Side-chain swaps in a minibinder against a clostridial ferredoxin-type protein

The target was a 4Fe-4S ferredoxin-type domain-containing protein from an unclassified Clostridium.

Target sequence: MSKSKQKSYGDAKVICPYYDSQETVQINCAPAVYDSSGLRVVFRSKVKKDEHMRSFCTSYCWKGCPLAQLHDDA

Starting binder: GPPALPALPGDNYFELVQRIGGIDFLIYVDDDPNAPDPEGAVSYEERLRRAEAAGLPPIIRALRFARRLHRITGKPYFVFDASERRWLATLR

Computed backbone of the complex, before any changes:
């Protein structure tokens, strides 16, 4: 599958500053831990991934994402 | 590619893949607070005690990472060592 590095979710733009890219059931985020290669979130289904994209990655409420909070506490 | 998913305890979760110190850790969350513990997992406190006694910084860091997520979400988290292919810990 191609990498969706620049893509929005539908017409919505990505808001979260830690978002990198997405795939069908996966979101790739900036690393939250020193000396790590990145943070990859894999979902059981596209529906679950799309719910996460809508709730956080393309939302001004992105700070509610547990993954974004890792960066704030690191 | 990513490691094959292990047999998992619940239905509503996502996997975080985190490489620390050259070791792949798979960190799972379940929306079901009653999701059963995977075989071989111990409590966070016990695994941390063992990892500290053995001088294993990557495991300590992975456990602390999972604990932060658990504190943030209040959901059960499960830590799997993909290199040794075994469950390390449950956080509840």
């Amino acid at each position: 599958m191609s990498k969706s590095k620049q893509k929005s979710y539908g017409d919505a733009k990505v808001i979260c500053p830690y978002y990198d890219s997405q795939e069908t059931v996966q979101i790739n985020c900036a690393p939250a831990v020193y000396d790590s290669s990145g943070l990859r979130v894999v979902f059981r289904s596209k529906v679950k991934k799309d719910e996460h994209m809508r709730s956080f990655c393309t939302s001004y409420c992105w700070k509610g994402c547990p993954l974004a909070q890792l960066h704030d506490d690191a | 590619g990513p490691p094959a998913l292990p047999a998992l305890p619940g239905d509503n979760y996502f996997e975080l893949v985190q490489r620390i110190g050259g070791i792949d850790f798979l960190i799972y969350v379940d929306d079901d607070p009653n999701a059963p513990d995977p075989e071989g997992a111990v409590s966070y406190e016990e695994r941390l005690r063992r990892a500290e006694a053995a001088g294993l910084p990557p495991i300590i860091r992975a456990l602390r990472f999972a604990r932060r997520l658990h504190r943030i979400t209040g959901k059960p988290y499960f830590v799997f060592d993909a290199s040794e292919r075994r469950w390390l810990a449950t956080l509840r």

The structures here were all computed, and the binding outcomes were judged from those models rather than measured.

1. The first candidate combined D11E and R68K. Binder Asp11, in a loop, only grazed target Arg44, while Arg68, in helix 2, packed against target Leu70, hydrogen-bonded to its backbone and formed a salt bridge with Asp73. Predicted association seemed to hold, and the starting design remained the current lead. Lys68 leaned on Leu70 and Asp73 without either polar bond, and Glu11 brushed target Arg44 and Lys48. Both swaps preserved charge, which may have made them tolerable.

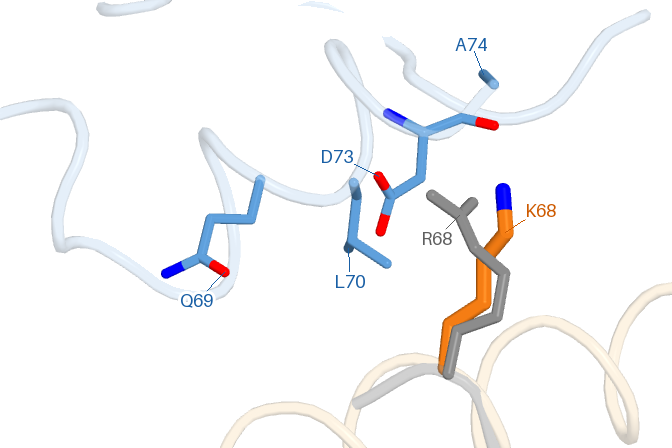
R68K near target Gln69, Leu70 and Asp73, with the old side chain gray, the new one orange and target residues blue, as in all the close-ups. In every panel, a dashed line is a polar contact in that particular model; the text goes by what most predictions agree on, which may be fewer bonds.

2. Next came P3W, F14I and I72Q. The binder's loop residue Pro3 had no lasting contact, Phe14 in strand 1 lay against target Val41 and Phe43, and Ile72 in helix 2 met target Pro66 and Gln69. In silico this looked like a downgrade, so it was dropped. The complex could not be modelled with confidence. Shrinking one hydrophobic contact and making another polar was a plausible cause, though no single swap could be blamed.

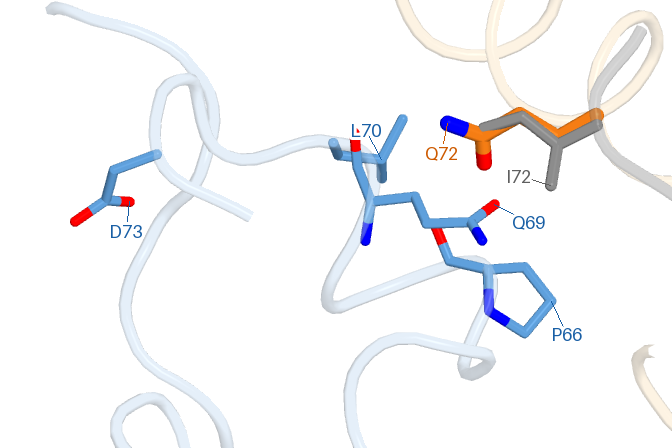
I72Q with target Pro66, Gln69, Leu70 and Asp73.

3. E15Y was paired with I72L. Binder Glu15, in strand 1, made a backbone hydrogen bond with target Val42, and Ile72 rested on target Pro66 and Gln69. This binder was predicted to outbind the current lead and replaced it. Tyr15 kept the backbone bond and added packing on Val42, a likely benefit of an aromatic ring, while Leu72 packed only on Gln69. Elsewhere, binder Ile20 reached target Val33, binder Gly21 bonded to the backbone of target Asp35, and binder Arg61 went from hydrogen-bonding with target Tyr34 to packing on it.

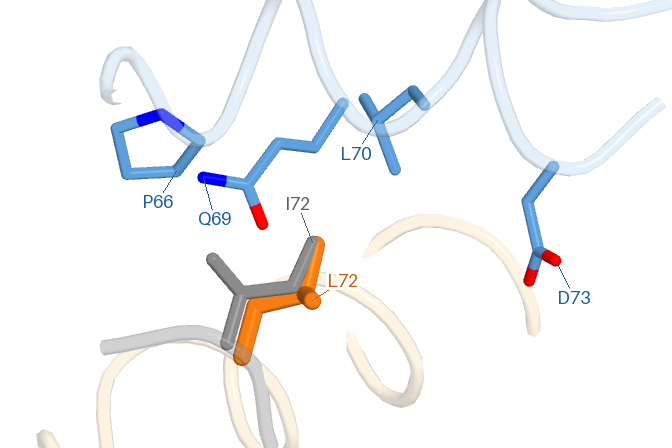
I72L alongside target Pro66, Gln69, Leu70 and Asp73.

4. This candidate carried D11S and R68I. In the current lead, binder Asp11 had a salt bridge and a backbone hydrogen bond to target Arg44, and binder Arg68 still held target Leu70 and Asp73. Going by the modelling, the pair appeared to compromise binding badly, and it was discarded. Ser11 lost steady contact, and Ile68 touched Leu70 and Asp73 without bonding to either. Removing both charges probably hurt, as did leaving a greasy side chain beside a carboxylate.

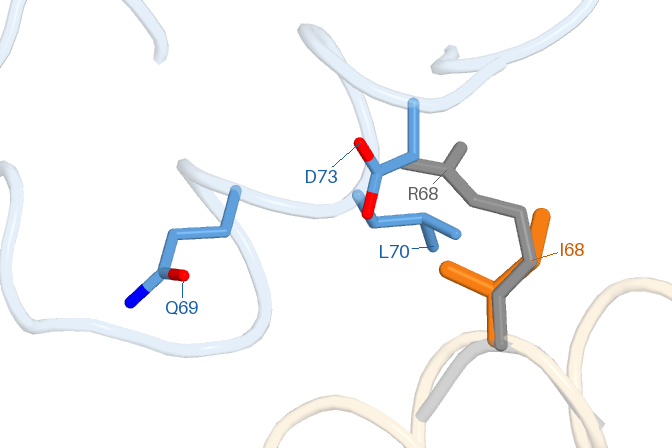
R68I next to target Gln69, Leu70 and Asp73.

5. Y13Q and F65L went in together. Binder Tyr13, in strand 1, hardly reached target Arg44, whereas Phe65 in helix 2 covered target Val33, Leu39 and Leu70. All told, the variant was predicted to bind about the same, and neither swap was kept. Gln13 stayed marginal, and Leu65 retained Val33 and Leu70 but lost Leu39. A smaller hydrophobe apparently sufficed here, perhaps helped by a new hydrogen bond from binder Gln18 to the backbone of target Gly38.

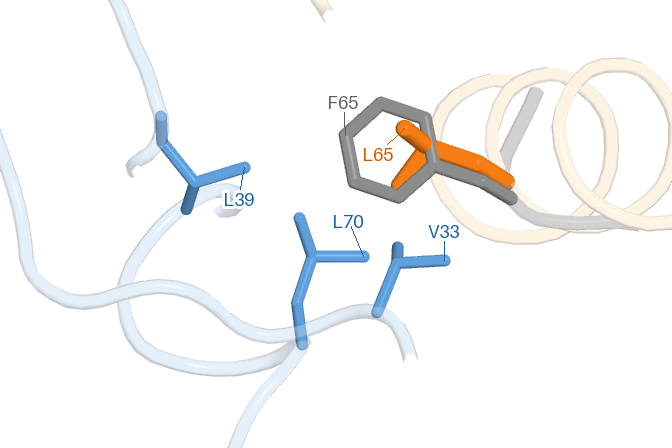
F65L among target Val33, Leu39 and Leu70.

6. I20M was tried alone, at a binder strand 1 position that packed on target Val33. Its computed effect on binding was strongly unfavorable, and isoleucine stayed. Met20 found no stable contact, and the backbone bond between binder Gly21 and target Asp35 disappeared. Binder Arg61 traded its packing on target Tyr34 for a salt bridge with Asp35. The long, flexible methionine probably anchored this end of the strand less well than a compact, branched side chain.

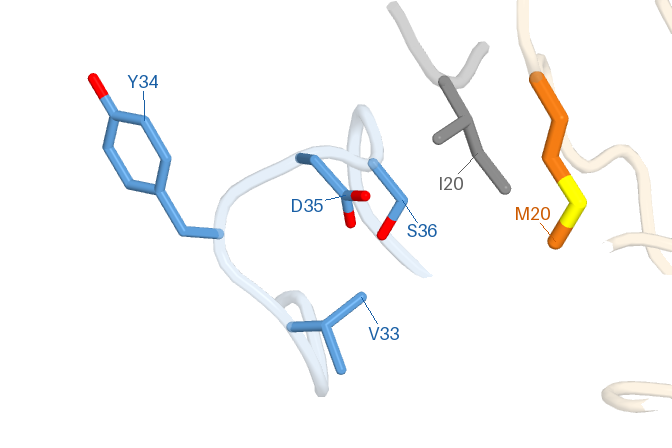
I20M beside target Val33, Tyr34, Asp35 and Ser36.

7. V17K changed a binder strand 1 residue that shared a backbone hydrogen bond with target Arg40. With this swap, predicted association seemed to improve, giving a new current lead. Lys17 kept that bond and packed along target Arg40 and Val42, while binder Phe14 picked up target Arg44. The extra reach of lysine's hydrocarbon stem apparently outweighed the cost of placing a positive charge near Arg40.

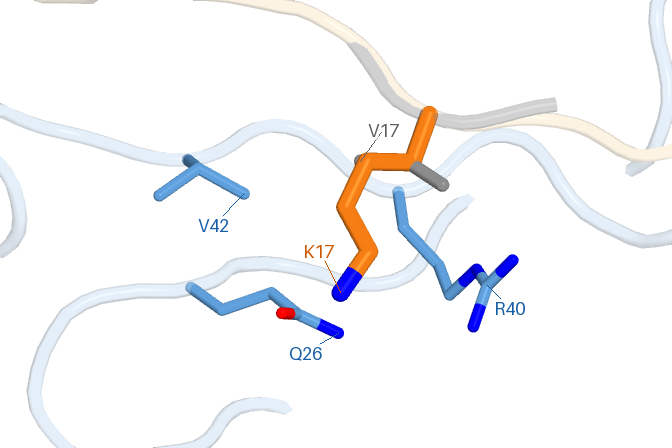
V17K with target Gln26, Arg40 and Val42.

8. Y15F and L16D altered neighbors in strand 1. Binder Tyr15 bonded to and packed on target Val42, and binder Leu16 sat against target Leu39. The modelled result looked like a severe downgrade and was rejected. The strand shifted register: Phe15 now faced target Leu39, Val41 and Leu67, and Asp16 paired with the backbone of target Arg40. A likely explanation was that burying aspartate in the hydrophobic patch cost too much, so the phenylalanine took its place.

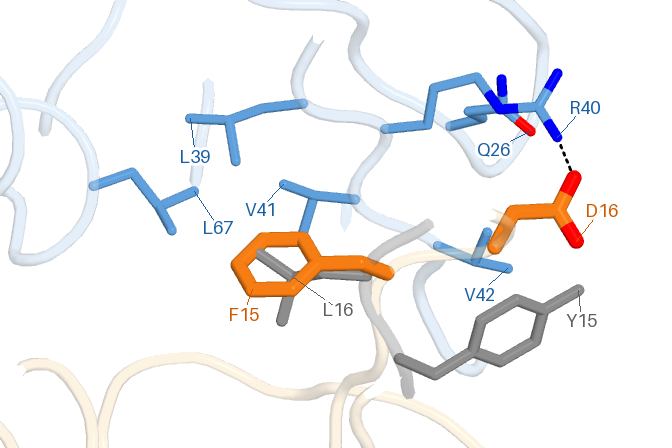
Y15F and L16D near target Leu39, Arg40, Val41, Val42 and Leu67, with the old binder laid onto the new pose.

9. L5R, Y15W and R61H came as a set. The binder's loop residue Leu5 had no regular partner, Tyr15 held target Val42, and Arg61 in helix 2 lay on target Val33 and Tyr34. The binder was predicted to fall far short of the current lead and was set aside. Arg5 made no steady contact, Trp15 preserved the Val42 interactions, and His61 kept only Val33. Losing Tyr34 may have mattered, as may the loss of a backbone bond between binder Phe14 and Val42.

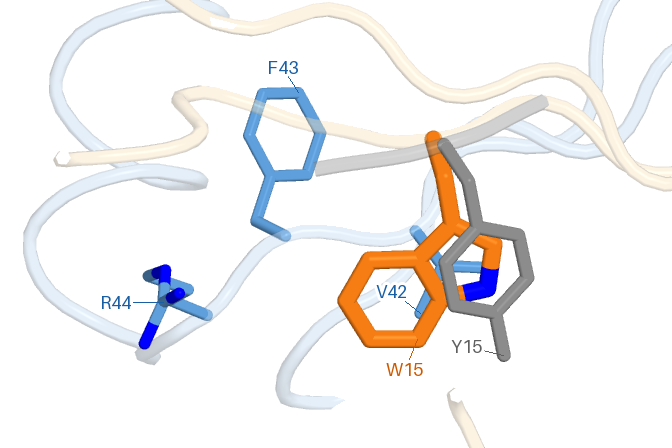
Y15W by target Val42, Phe43 and Arg44.

10. The next swaps were K17R and R61T. Binder Lys17 ran along target Arg40 and Val42, and binder Arg61 contacted target Val33 and Tyr34. In the prediction they appeared to weaken binding, so neither was adopted. Arg17 kept the backbone bond and the like-charge pairing with Arg40 but stopped packing on Val42. Thr61 touched only Val33, and binder Ile20 came off target Val33 and Ser36. Lost packing at either site could have been responsible.

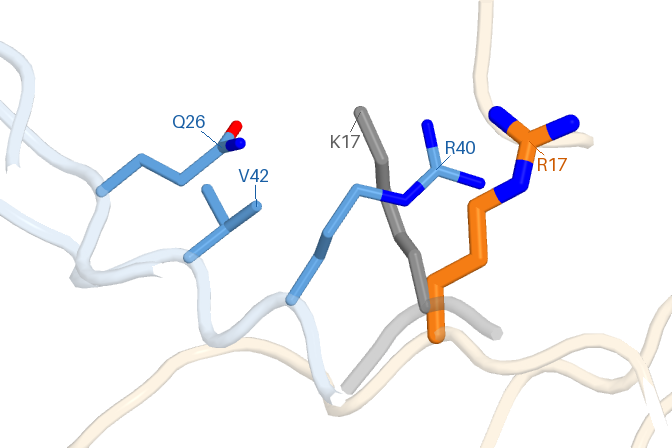
K17R with target Gln26, Arg40 and Val42.

11. This candidate brought K17Q, Q18F and Y77I. Binder Lys17 packed on target Val42 and the like-charged Arg40, Gln18 skimmed target Val33 and the stretch from Ser36 to Arg40, and Tyr77 in strand 3 had no steady contact. Overall, the variant was predicted to bind more strongly and became the current lead. Gln17 added a hydrogen bond to Arg40, Phe18 settled on target Val33 and Leu39, and Ile77 stayed off the interface. Binder Asp11 and Tyr13 also engaged target Arg44. Relieving repulsion and covering hydrophobic surface both made sense, but their contributions could not be separated.

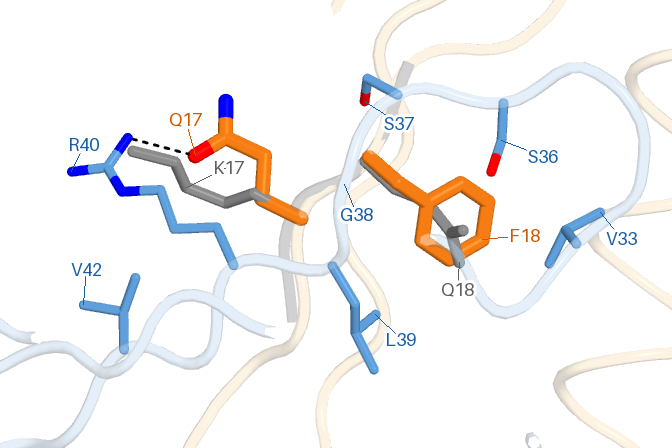
K17Q and Q18F with target Val33, Leu39, Arg40 and Val42.

12. R19Y and I20L followed, both in strand 1. Binder Arg19 made backbone hydrogen bonds with target Ser37, and Ile20 packed on target Val33 and Ser36. The computed effect was essentially nil, and the current lead stood. Tyr19 kept the bonds and added packing on Ser37, while Leu20 reproduced the isoleucine's contacts. Position 19 probably worked mostly through its main chain, leaving some freedom in the side chain.

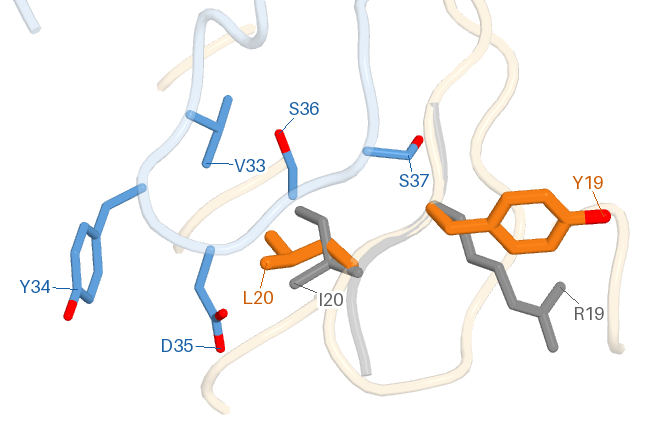
R19Y and I20L near target Val33, Ser36 and Ser37.

13. R61F and F65I both fell in helix 2, where binder Arg61 leaned on target Tyr34 and Phe65 on target Val33 and Leu70. Predicted association seemed to deteriorate, so the pair was abandoned. Phe61 had no persistent contact, and although Ile65 kept both partners, binder Phe18 and Ile20 lost Val33. The packing around that valine seemed to loosen, and again a replacement for Arg61 failed to reach Tyr34.

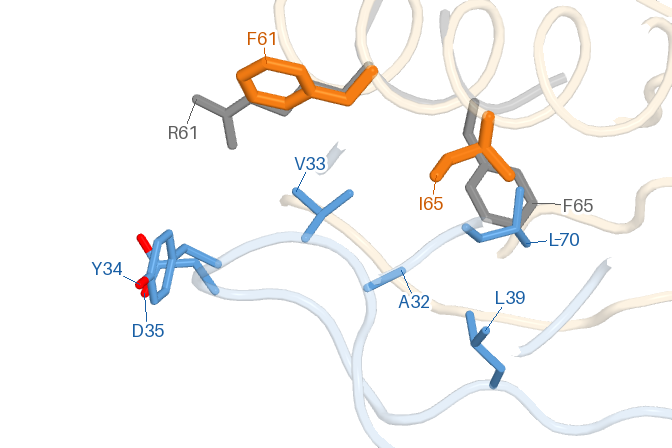
R61F and F65I around target Val33, Tyr34, Leu39 and Leu70.

14. R68H was the only swap here. Binder Arg68 packed on target Leu70 and hydrogen-bonded to its backbone. Checked in silico, it looked like a wash, and arginine was retained. His68 packed on Leu70 and target Asp73 and moved the hydrogen bond to Asp73. Together with the earlier lysine, this suggested that a polar side chain able to donate hydrogen bonds was enough at this position.

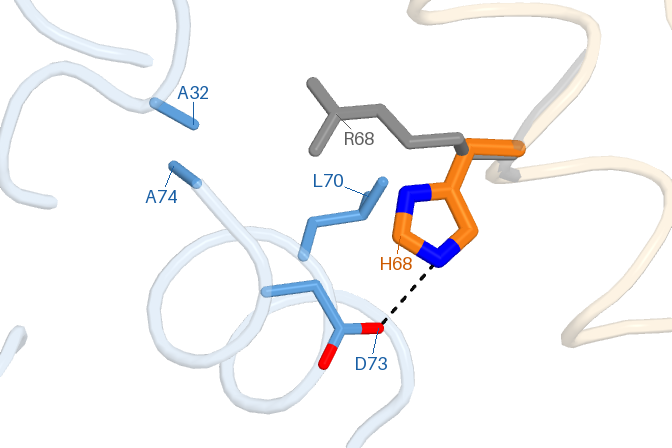
R68H beside target Leu70, Asp73 and Ala74.

15. Y13N, L69M and T73P were combined. Binder Tyr13 packed on and hydrogen-bonded to target Arg44, while in helix 2 Leu69 met target Leu70 and Thr73 met target Pro66. The binder was predicted to underperform the current lead by a wide margin and went no further. Asn13 only brushed target Phe43 and Arg44, Met69 kept Leu70, and both Pro73 and binder Leu72 lost Pro66. Proline lacks the amide hydrogen a helix needs, making it a suspect, but the weaker hold on Arg44 could also have counted.

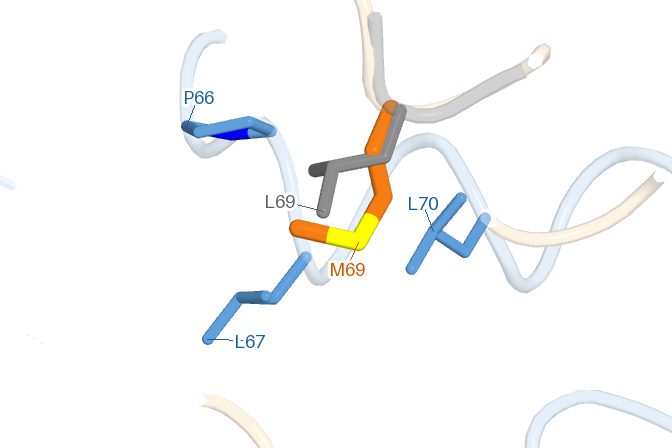
L69M with target Pro66, Leu67 and Leu70.

16. L16I changed the binder residue nestled among target Leu39, Val41 and Leu67. According to the model it appeared neutral for binding, and leucine stayed. Ile16 reached the same partners, although binder Gln17 stopped packing on target Arg40. The patch seemed to care more about size and hydrophobicity than about where the side chain branched.

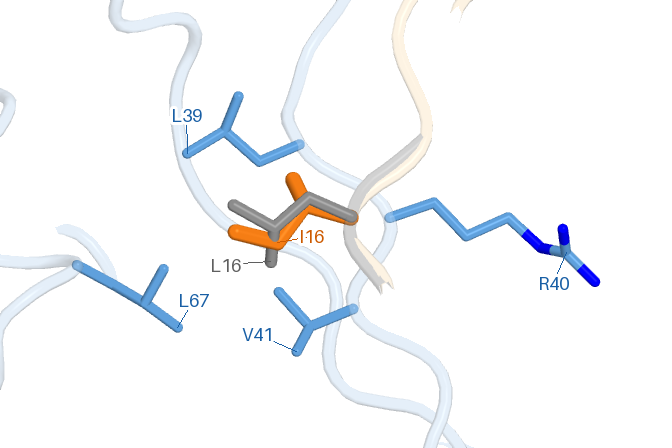
L16I among target Leu39, Val41 and Leu67.

17. D11L was tried with L72I. Binder Asp11 formed a salt bridge with target Arg44, and Leu72 packed on target Pro66, Gln69 and Leu70. On balance, the variant was predicted to bind more weakly and was not kept. Ile72 had the same contacts as leucine, but Leu11 had no steady ones, and binder Tyr13 let go of Arg44 too. That pointed to the missing acid as the likelier cause, in keeping with the serine in candidate 4.

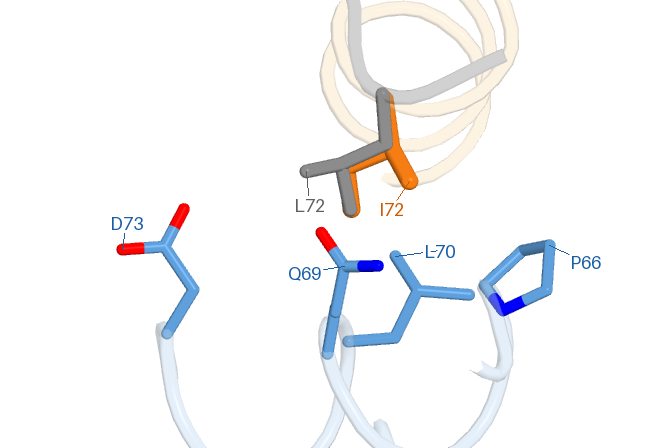
L72I against target Pro66, Gln69 and Leu70.

18. I20L returned, this time with R68F. Binder Ile20 touched target Val33 and Ser36, and Arg68 had its packing and hydrogen bond with target Leu70. The predicted effect was unfavorable, leaving the current lead unchanged. Leu20 kept its partners, Phe68 lay on Leu70 and target Asp73 without a hydrogen bond, and the salt bridge from binder Asp11 to target Arg44 vanished. Since I20L had been tolerated in candidate 12, suspicion fell on the nonpolar ring beside Asp73.

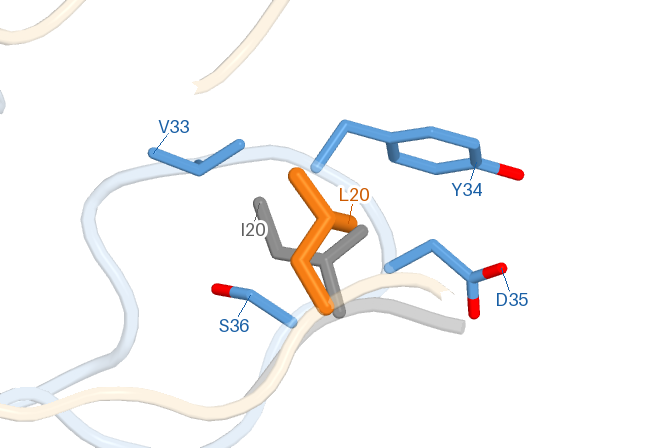
I20L near target Val33, Tyr34, Asp35 and Ser36.

19. F14N was paired with F65L. Binder Phe14 packed on target Val41 and Phe43, and Phe65 on target Val33 and Leu70. Modelled association seemed to decline, and both phenylalanines stayed. Asn14 hydrogen-bonded to the backbone of target Arg44 but gave up Val41, Leu65 kept only Leu70, and binder Phe18 and Ile20 slipped off Val33. F65L had been tolerated in candidate 5, which made F14N the likelier culprit, though that was before Phe18 joined this cluster.

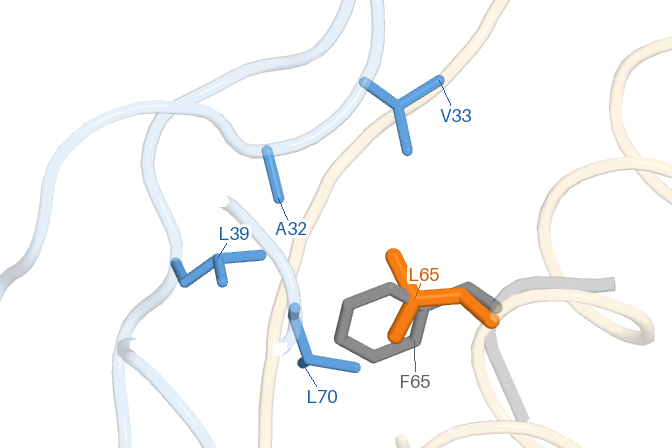
F65L with target Ala32, Val33, Leu39 and Leu70.

Candidate 11 was the best design overall, differing from the start by E15Y, V17Q, Q18F, I72L and Y77I. It was predicted to bind far better than the starting binder, with a confidently modelled interface.

Final binder: GPPALPALPGDNYFYLQFRIGGIDFLIYVDDDPNAPDPEGAVSYEERLRRAEAAGLPPIIRALRFARRLHRLTGKPIFVFDASERRWLATLR

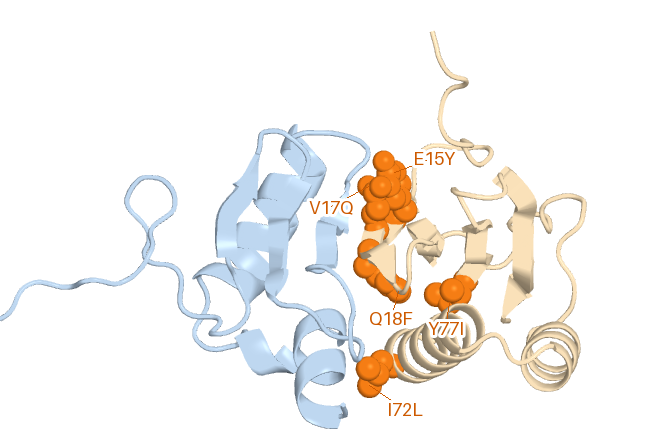
The whole final complex, with the target pale blue, the binder pale orange and the side chains that differ from the start as orange spheres.

For this target, the predictions favored a binder strand paired in register, with the backbones of positions 15, 17 and 19 bonded to target Val42, Arg40 and Ser37. They favored hydrophobes at binder positions 14, 16, 18 and 20 to cover target Phe43, Val41, Leu67, Leu39 and Val33: phenylalanine at 14 and 18, and leucine or isoleucine at 16 and 20. On the strand's other face, the preferred residues were Tyr15 over target Val42 and Gln17, long but uncharged, beside target Arg40. An acid at binder position 11, supported by Tyr13, suited target Arg44.

In helix 2, the models favored binder Arg61 against target Tyr34, hydrophobes at 65, 69 and 72 around target Val33, Pro66 and Leu70, Thr73 against target Pro66, and a hydrogen-bond donor at 68 near target Asp73.

The clearest thing to avoid was methionine at binder position 20. Predicted binding also fell in candidates with polar residues at 14, 16 or 72, nonpolar ones at 68, proline at 73, no acid at 11 or no arginine at 61, though those swaps always came with others and so were less certain warnings.